Q: A tyrosine, set between a proline and a histidine in a target loop, meets two of the binder's phenylalanines. What are the proteins?

A: The target is a ChsH2 C-terminal OB-fold domain-containing protein from a Chloroflexota bacterium, and its partner is a 78-residue minibinder. All structures and outcomes here are computed, with no experiment behind them.

Q: The target sequence is MQIKENFNAFEDLVPPITELNKSYRENLAEGRLVLQACMLCNKNQYPFESFCYECGSTDLTEVSSTGEGSVYSFVKVHQPYHPAFKPFIPYFVSTVQLDDGPRMLAAMFESDDVLEIGDRVAARIEKISETEAMLLFEKIR

The binder starts as GDFKVKVKINDKGNIVLYVYLLKPDADDDFDDFDDYDLHFEFSQPPDADDAEQQLQQYLDLFDSDNDGFKALFEFLFQ

The predicted pose of the binder on its target:
Amino acid sequence: MQIKENFNAFEDLVPPITELNKSYRENLAEGRLVLQACMLCNKNQYPFESFCYECGSTDLTEVSSTGEGSVYSFVKVHQPYHPAFKPFIPYFVSTVQLDDGPRMLAAMFESDDVLEIGDRVAARIEKISETEAMLLFEKIR
Amino acid sequence: GDFKVKVKINDKGNIVLYVYLLKPDADDDFDDFDDYDLHFEFSQPPDADDAEQQLQQYLDLFDSDNDGFKALFEFLFQ
Repeated sequence: MQIKENFNAFEDLVPPITELNKSYRENLAEGRLVLQACMLCNKNQYPFESFCYECGSTDLTEVSSTGEGSVYSFVKVHQPYHPAFKPFIPYFVSTVQLDDGPRMLAAMFESDDVLEIGDRVAARIEKISETEAMLLFEKIR
Repeated sequence: GDFKVKVKINDKGNIVLYVYLLKPDADDDFDDFDDYDLHFEFSQPPDADDAEQQLQQYLDLFDSDNDGFKALFEFLFQ
């Protein structure tokens, strides 16, 4: 598993694993994006919780996501605010509407520094350390 | 913290906010002012409350009262 030099600088910013997000975090570190699915109402959801946000059911399971979606909104950030981001400015923090249901907030590092609402994007999972990965999105074409 | 905002409607009808976050001066006034800007772009949704909620979420991630990027990374890794 390859750790890119630029991404290991984020390691000190990664929050501790919690009981609720352990499975999500471990799957991400293995290159897999998983969501929760409600067995009662069939809605997919993120972040992980003990109940369905839509209907309140506790009957939840995990499903793989294709990781494809579209940009719902974003902010373009022109200052690093933290040294780990310096190689990436300007960068985006985006809300992505996944095709399989939930919205997710993630960073995007676009080489042309251009992003538009509605752009099609795919998940990009980058290793930060031996045990952690960071979810990003990148434009498709 | 202090900031300045410019508002624009782009060619696709989306609301774009340019937010300039003012750098705090440890020793002097704003003599060493850096240009900070955040570029918010929203679709023109039928529900204005959704657009406002998205904007507030982004502003909260970069609020100077937060412990640096802790809020951002808590959201990125939830």

Each mutant is compared with the parent sequence, the best so far, and replaces it only by ranking higher. Which binds more strongly, L38P or the parent?

A: The parent is predicted to. The binder's Leu38, on its third strand, only grazes target Tyr81, and proline only grazes target His78. With little contact at stake, the likely cost is proline's poor fit in a strand.

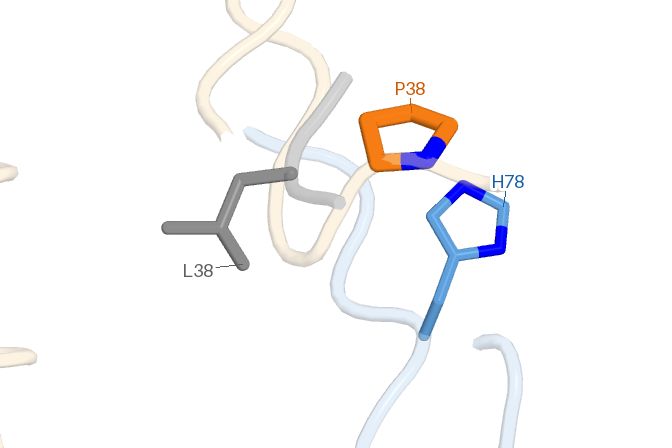
L38P near target His78, with the old side chain gray, the new one orange and target residues blue. Only one of the repeated predictions is pictured each time, with dashes for its possible hydrogen bonds; the discussion ignores those that don't recur across predictions.

Q: I9V+Q54E+F69Y: keep or toss?

A: Toss; predicted binding worsens. Binder position 9 makes no steady contact, and Glu54 preserves the glutamine's contacts. On the binder's second helix, Tyr69 holds target Tyr81 and His82 but loses Phe85. Its hydroxyl may suit that aromatic patch poorly, though no mutation is isolated.

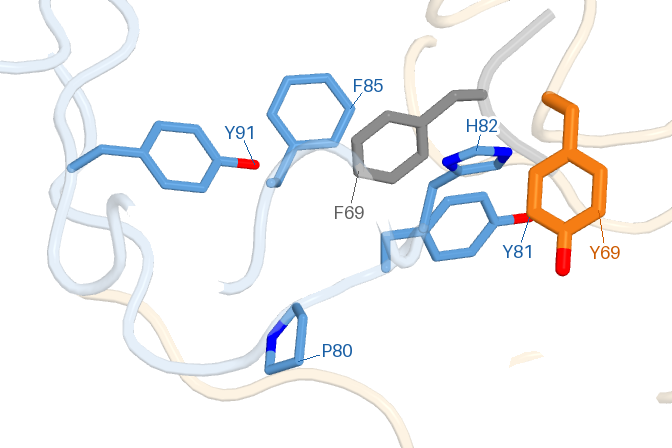
F69Y among target Tyr81, His82 and Phe85.

Q: Would N14W+H39Q+E41F lose grip on the target?

A: Yes, its modelled grip loosens. The binder's Trp14 adds target Glu116, while its Gln39 and Phe41 form backbone hydrogen bonds with target Lys76 and Phe74. Elsewhere, binder Phe69 loses target Phe85, but the contacts offer no clear explanation.

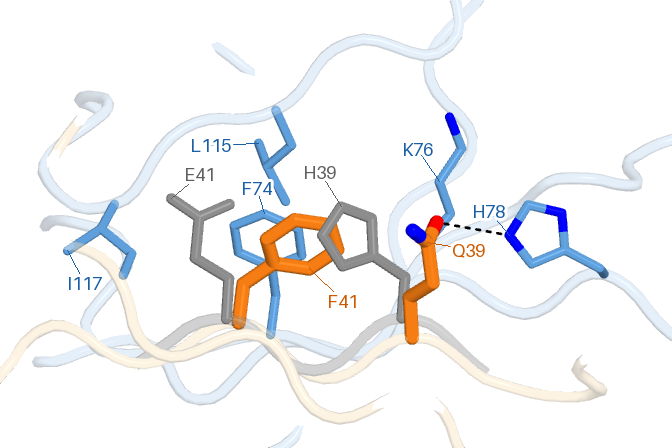
E41F and H39Q beside target Phe74, Lys76 and His78.

Q: How does Q54L rank against the parent?

A: It is predicted to bind more strongly and becomes the parent sequence. On the binder's first helix, leucine gives up glutamine's hydrogen bonds to target Ser73 and Thr95 but still lies against Tyr72. A nonpolar side chain may be cheaper to bury there. Binder Leu38 and His39 also gain contacts with the target's His78 to Tyr81 loop.

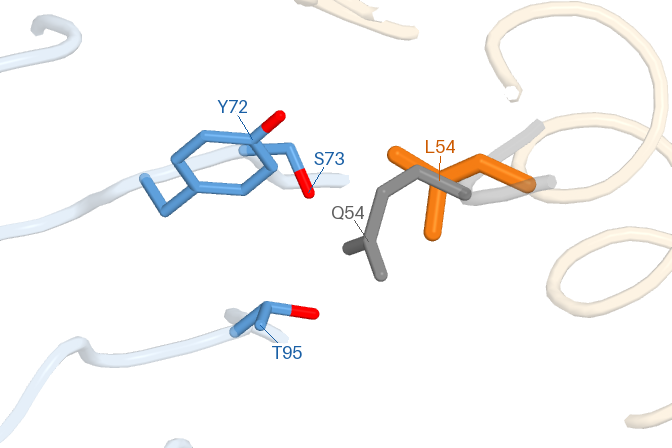
Q54L beside target Tyr72, Ser73 and Thr95.

Q: Is D65L worth keeping?

A: No; computed binding worsens. The binder's loop residue Asp65 has no steady contact, whereas leucine reaches target Tyr81. However, binder Tyr58 loses target Ser73 and Val93, and binder Phe62 loses target Val77, suggesting that the new contact displaces useful ones.

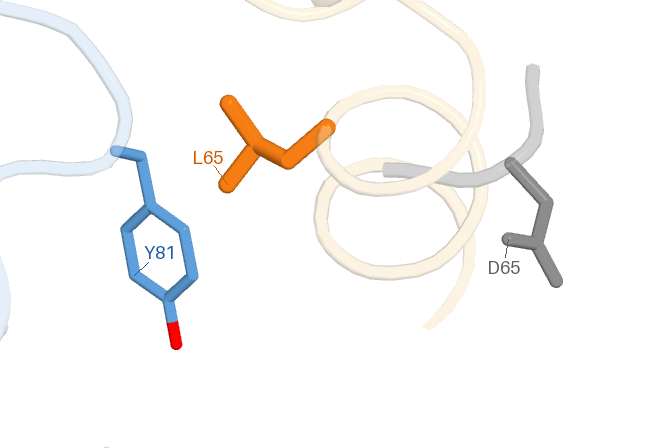
D65L near target Tyr81.

Q: Would L38P loosen this parent's grip?

A: Yes, sharply, in the prediction. Binder Leu38 now rests against target His78 and makes a backbone hydrogen bond to Gln79. Proline loses the bond and most of the packing, so the larger penalty may reflect having more to lose.

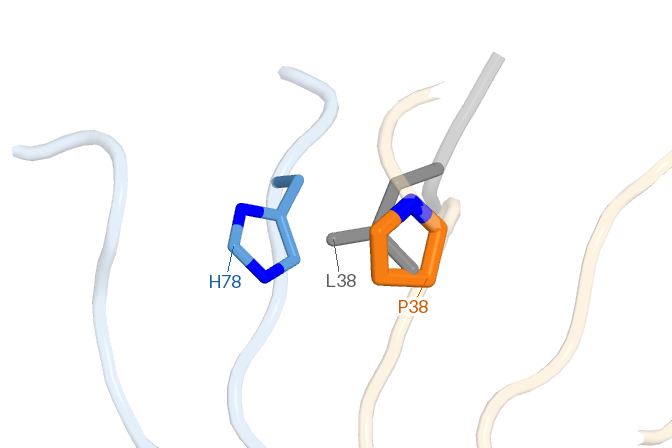
L38P beside target His78.

Q: Which is stronger, N14D+L38P+F40I or the parent?

A: The parent, by a wide predicted margin. Binder Asp14 still touches target Ile117, and Pro38 keeps the bond to target Gln79 but loses His78. Binder Phe40 spans target Val75, Val77 and Tyr81, whereas isoleucine reaches only Val77. Either change to the third strand could be responsible.

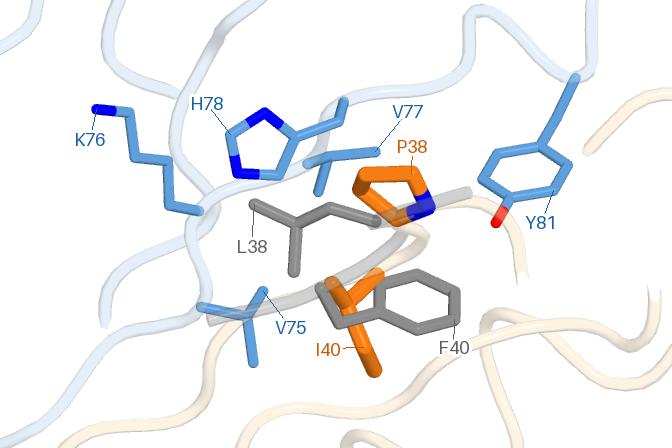
F40I and L38P along target Val75, Val77, His78 and Tyr81.

Q: Keep or toss L38F+L61M+L76F?

A: Toss; expected binding falls. Binder Phe38 keeps leucine's contacts, and Met61 loses a faint touch on target Leu105. Binder Phe76 extends beyond target Leu105 and Ala106 to Val93, Ala107 and Met134, but binder Tyr58 loses its hydrogen bonds to target Ser73. The added bulk may shift the fit.

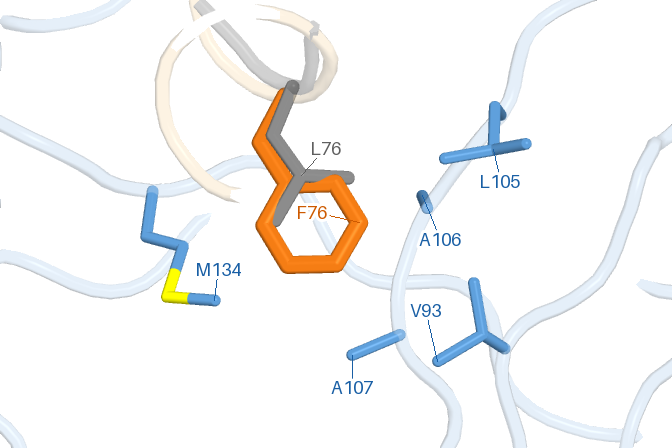
L76F among target Val93, Leu105, Ala106, Ala107 and Met134.

Q: Would H39K+L61P+L76V lose its hold?

A: Yes, the predicted loss is large, and the mutant cannot be placed reliably on the target. In the parent, binder His39 hydrogen-bonds to target His78 and Tyr81, and binder Leu76 covers target Leu105 and Ala106. Proline at binder position 61 could break the first helix, but the cause is unresolved.

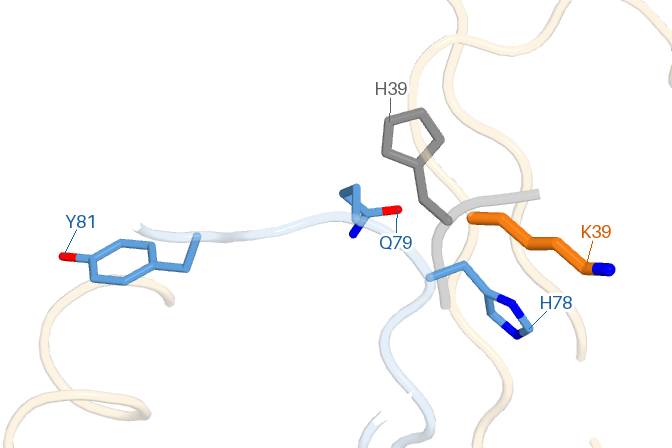
H39K with target His78, Gln79 and Tyr81.

Q: Does D37K+S43I+F73V outrank the parent?

A: No, the parent is predicted to bind more strongly. Binder Lys37 gains a hydrogen bond to target Gln79, and Ile43 keeps serine's contacts. Binder Phe73 fills a hydrophobic patch of target Phe10, Leu13, Phe85 and Met134, where valine reaches only Leu13. That lost packing is a plausible cause.

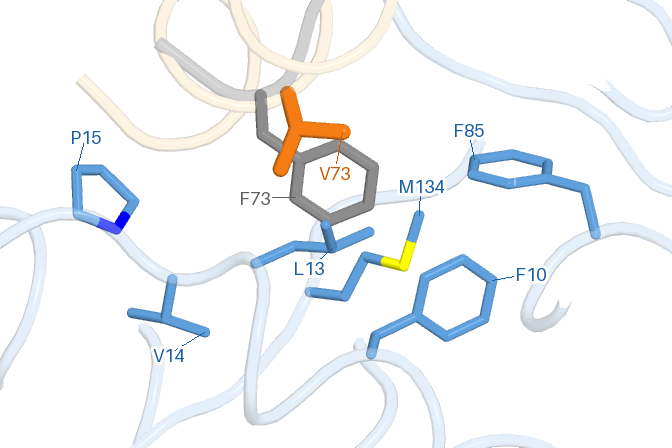
F73V facing target Phe10, Leu13, Phe85 and Met134.

Q: F40I by itself: keep or toss?

A: Toss; modelled binding drops steeply. Isoleucine retains target Val75 but loses Val77 and Tyr81, and neighbouring binder residues lose contacts with the target loop. The broad ring seems to support this strand in a way a shorter, branched side chain cannot.

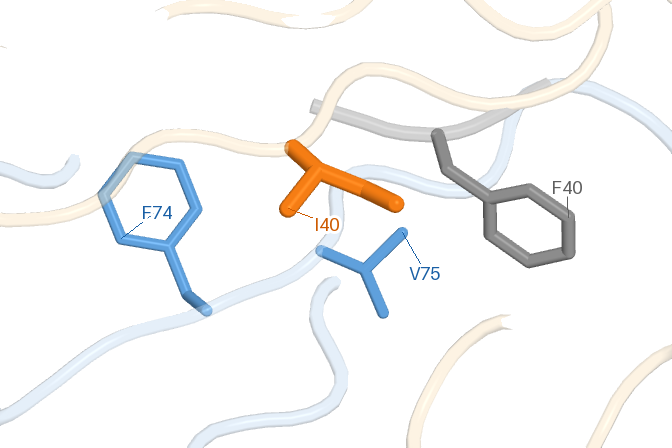
F40I near target Phe74 and Val75.

Q: Would D11K+N14D+L61F lose grip?

A: No, its predicted grip tightens, and it becomes the parent sequence. The mutated binder positions hardly change their contacts: Lys11 has no steady partner, Asp14 stays on target Ile117, and Phe61 grazes target Leu105. Nearby, binder Lys12 gains a hydrogen bond to target Ile117's backbone, and binder Phe62 gains packing and a hydrogen bond with target Tyr81. The benefit may be indirect, and no single mutation can be credited.

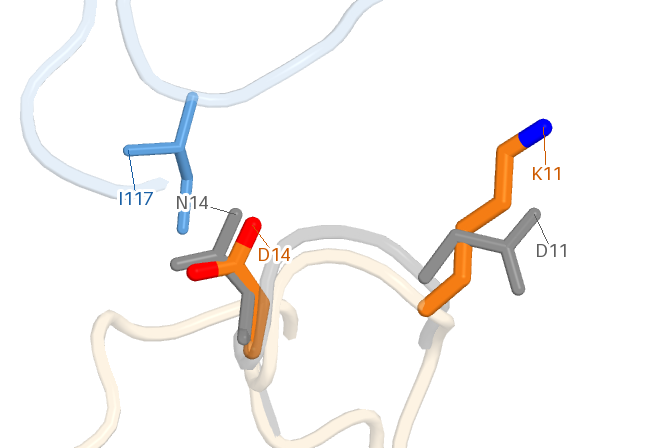
N14D and D11K near target Ile117.

Q: Which binds more strongly, S43T or the parent?

A: The prediction favors the parent. Threonine keeps this binder strand's backbone pairing with target Phe74 and adds Ile117. Farther off, binder Phe73 loses target Met134, and binder Phe77 loses its hydrogen bond to target Asn21. The extra methyl may nudge the whole binder.

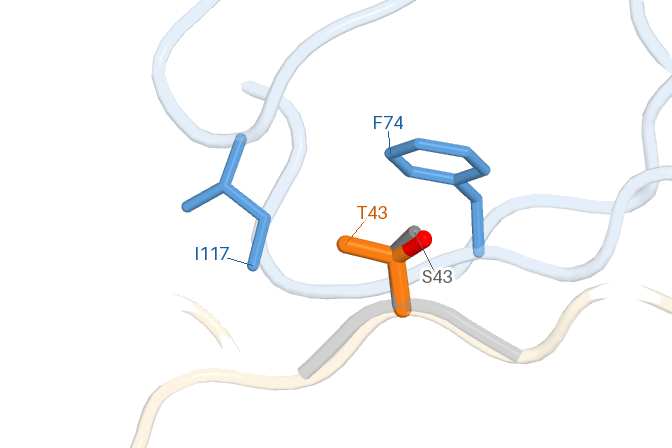
S43T beside target Phe74 and Ile117.

Q: Should K12N+L59V+F75Q stay or go?

A: It goes; computed binding weakens. Binder Asn12, perhaps too short, loses lysine's hydrogen bond to target Ile117. Binder position 59 has no steady contact either way, and Gln75 gives up light touches on target Tyr46 and Leu105. Their effects cannot be separated.

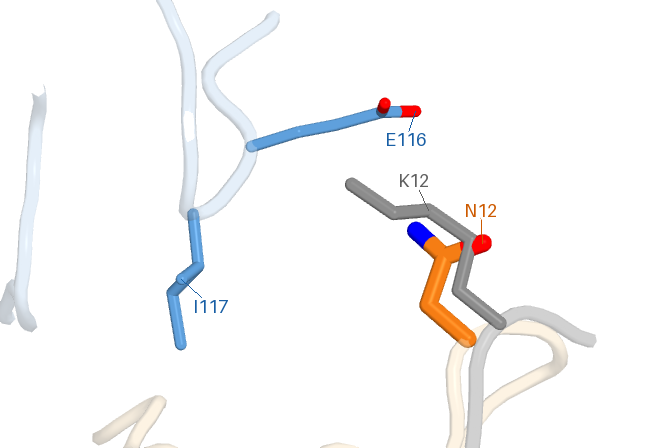
K12N near target Glu116 and Ile117.

Q: Would D28P+F40I+S43T loosen the grip?

A: Yes, greatly, as modelled. Binder Pro28 makes no steady contact, and Thr43 again adds target Ile117. Binder Ile40 touches target Val77 as well as Val75, yet binder Leu38 loses target His78 and Gln79. The result fits the earlier F40I mutants and suggests that the ring helps position its neighbours.

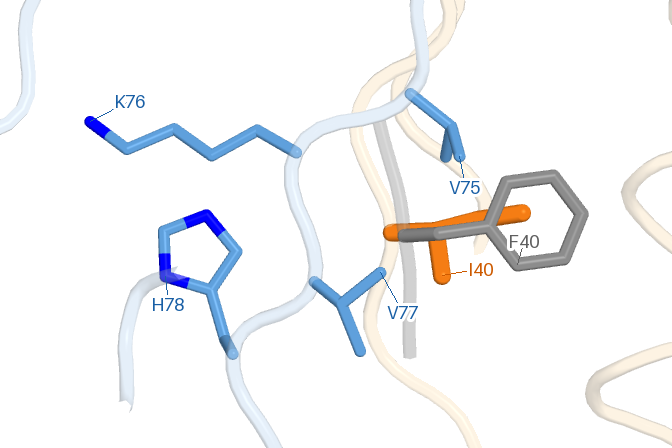
F40I beside target Val75, Lys76, Val77 and His78.

Q: How does F77Y compare with the parent?

A: Its predicted binding is far weaker. Binder Phe77, on the second helix, nestles among target Val14, Pro15, Arg25, Ile128 and Met134, with a backbone hydrogen bond to Asn21. Tyrosine holds none of these steadily. The largely nonpolar pocket probably lacks room or a partner for the hydroxyl.

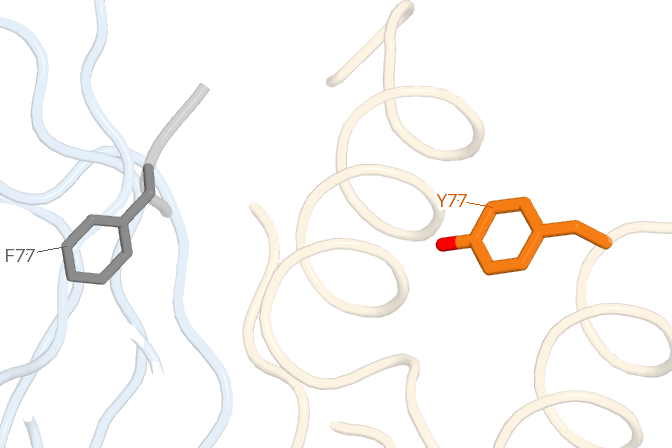
F77Y, with no target residue close enough to be drawn.

Q: Q78N: keep or toss?

A: Toss; predicted binding declines. The binder's terminal Gln78 lies against target Tyr46 and Pro47. Asparagine, one methylene shorter, apparently cannot reach them.

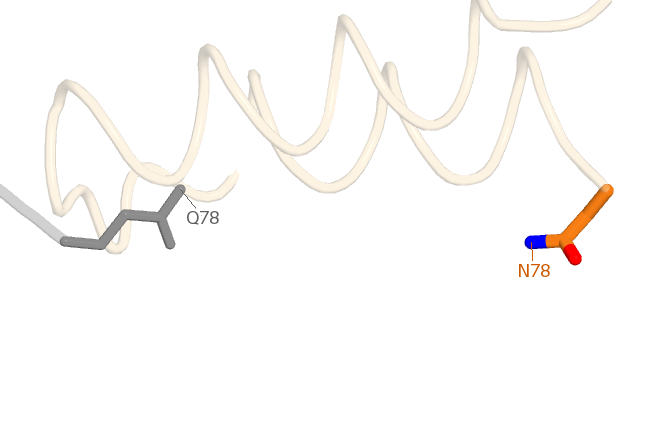
Q78N, with no target residue near enough to be drawn.

Q: Which design is best overall?

A: The one carrying D11K+N14D+Q54L+L61F, which has a confidently modelled interface and is predicted to bind far better than the start. Its sequence is GDFKVKVKINKKGDIVLYVYLLKPDADDDFDDFDDYDLHFEFSQPPDADDAEQLLQQYLDFFDSDNDGFKALFEFLFQ

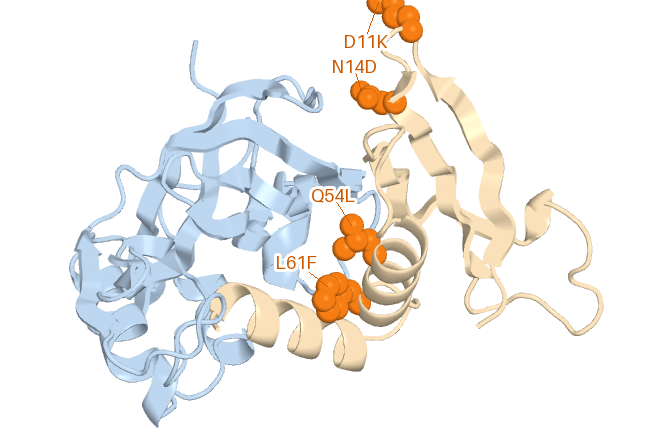
The whole final complex, target pale blue and binder pale orange, with side chains that differ from the start as orange spheres.

Q: What does this target want from a binder?

A: The predictions favor a strand and a helix working together. Binder His39, Glu41 and Ser43 pair through their backbones with target His78, Lys76 and Phe74. That strand does best with leucine at 38, phenylalanine at 40 and a small serine at 43. On the helix, binder Phe69, Phe73 and Phe77 supply nonpolar rings for the surface around target Leu13, Phe85 and Met134, with Leu76 covering target Leu105. Around the edges, the predictions favor binder Leu54 over glutamine, Phe62 against target Tyr81, and the reach of binder Lys12 and Gln78, although the evidence for positions 12, 69, 73 and 76 comes from combined mutations.

They disfavor proline at binder position 38, isoleucine at 40, a hydroxyl on the ring at 77, and extra contacts gained at the expense of established ones.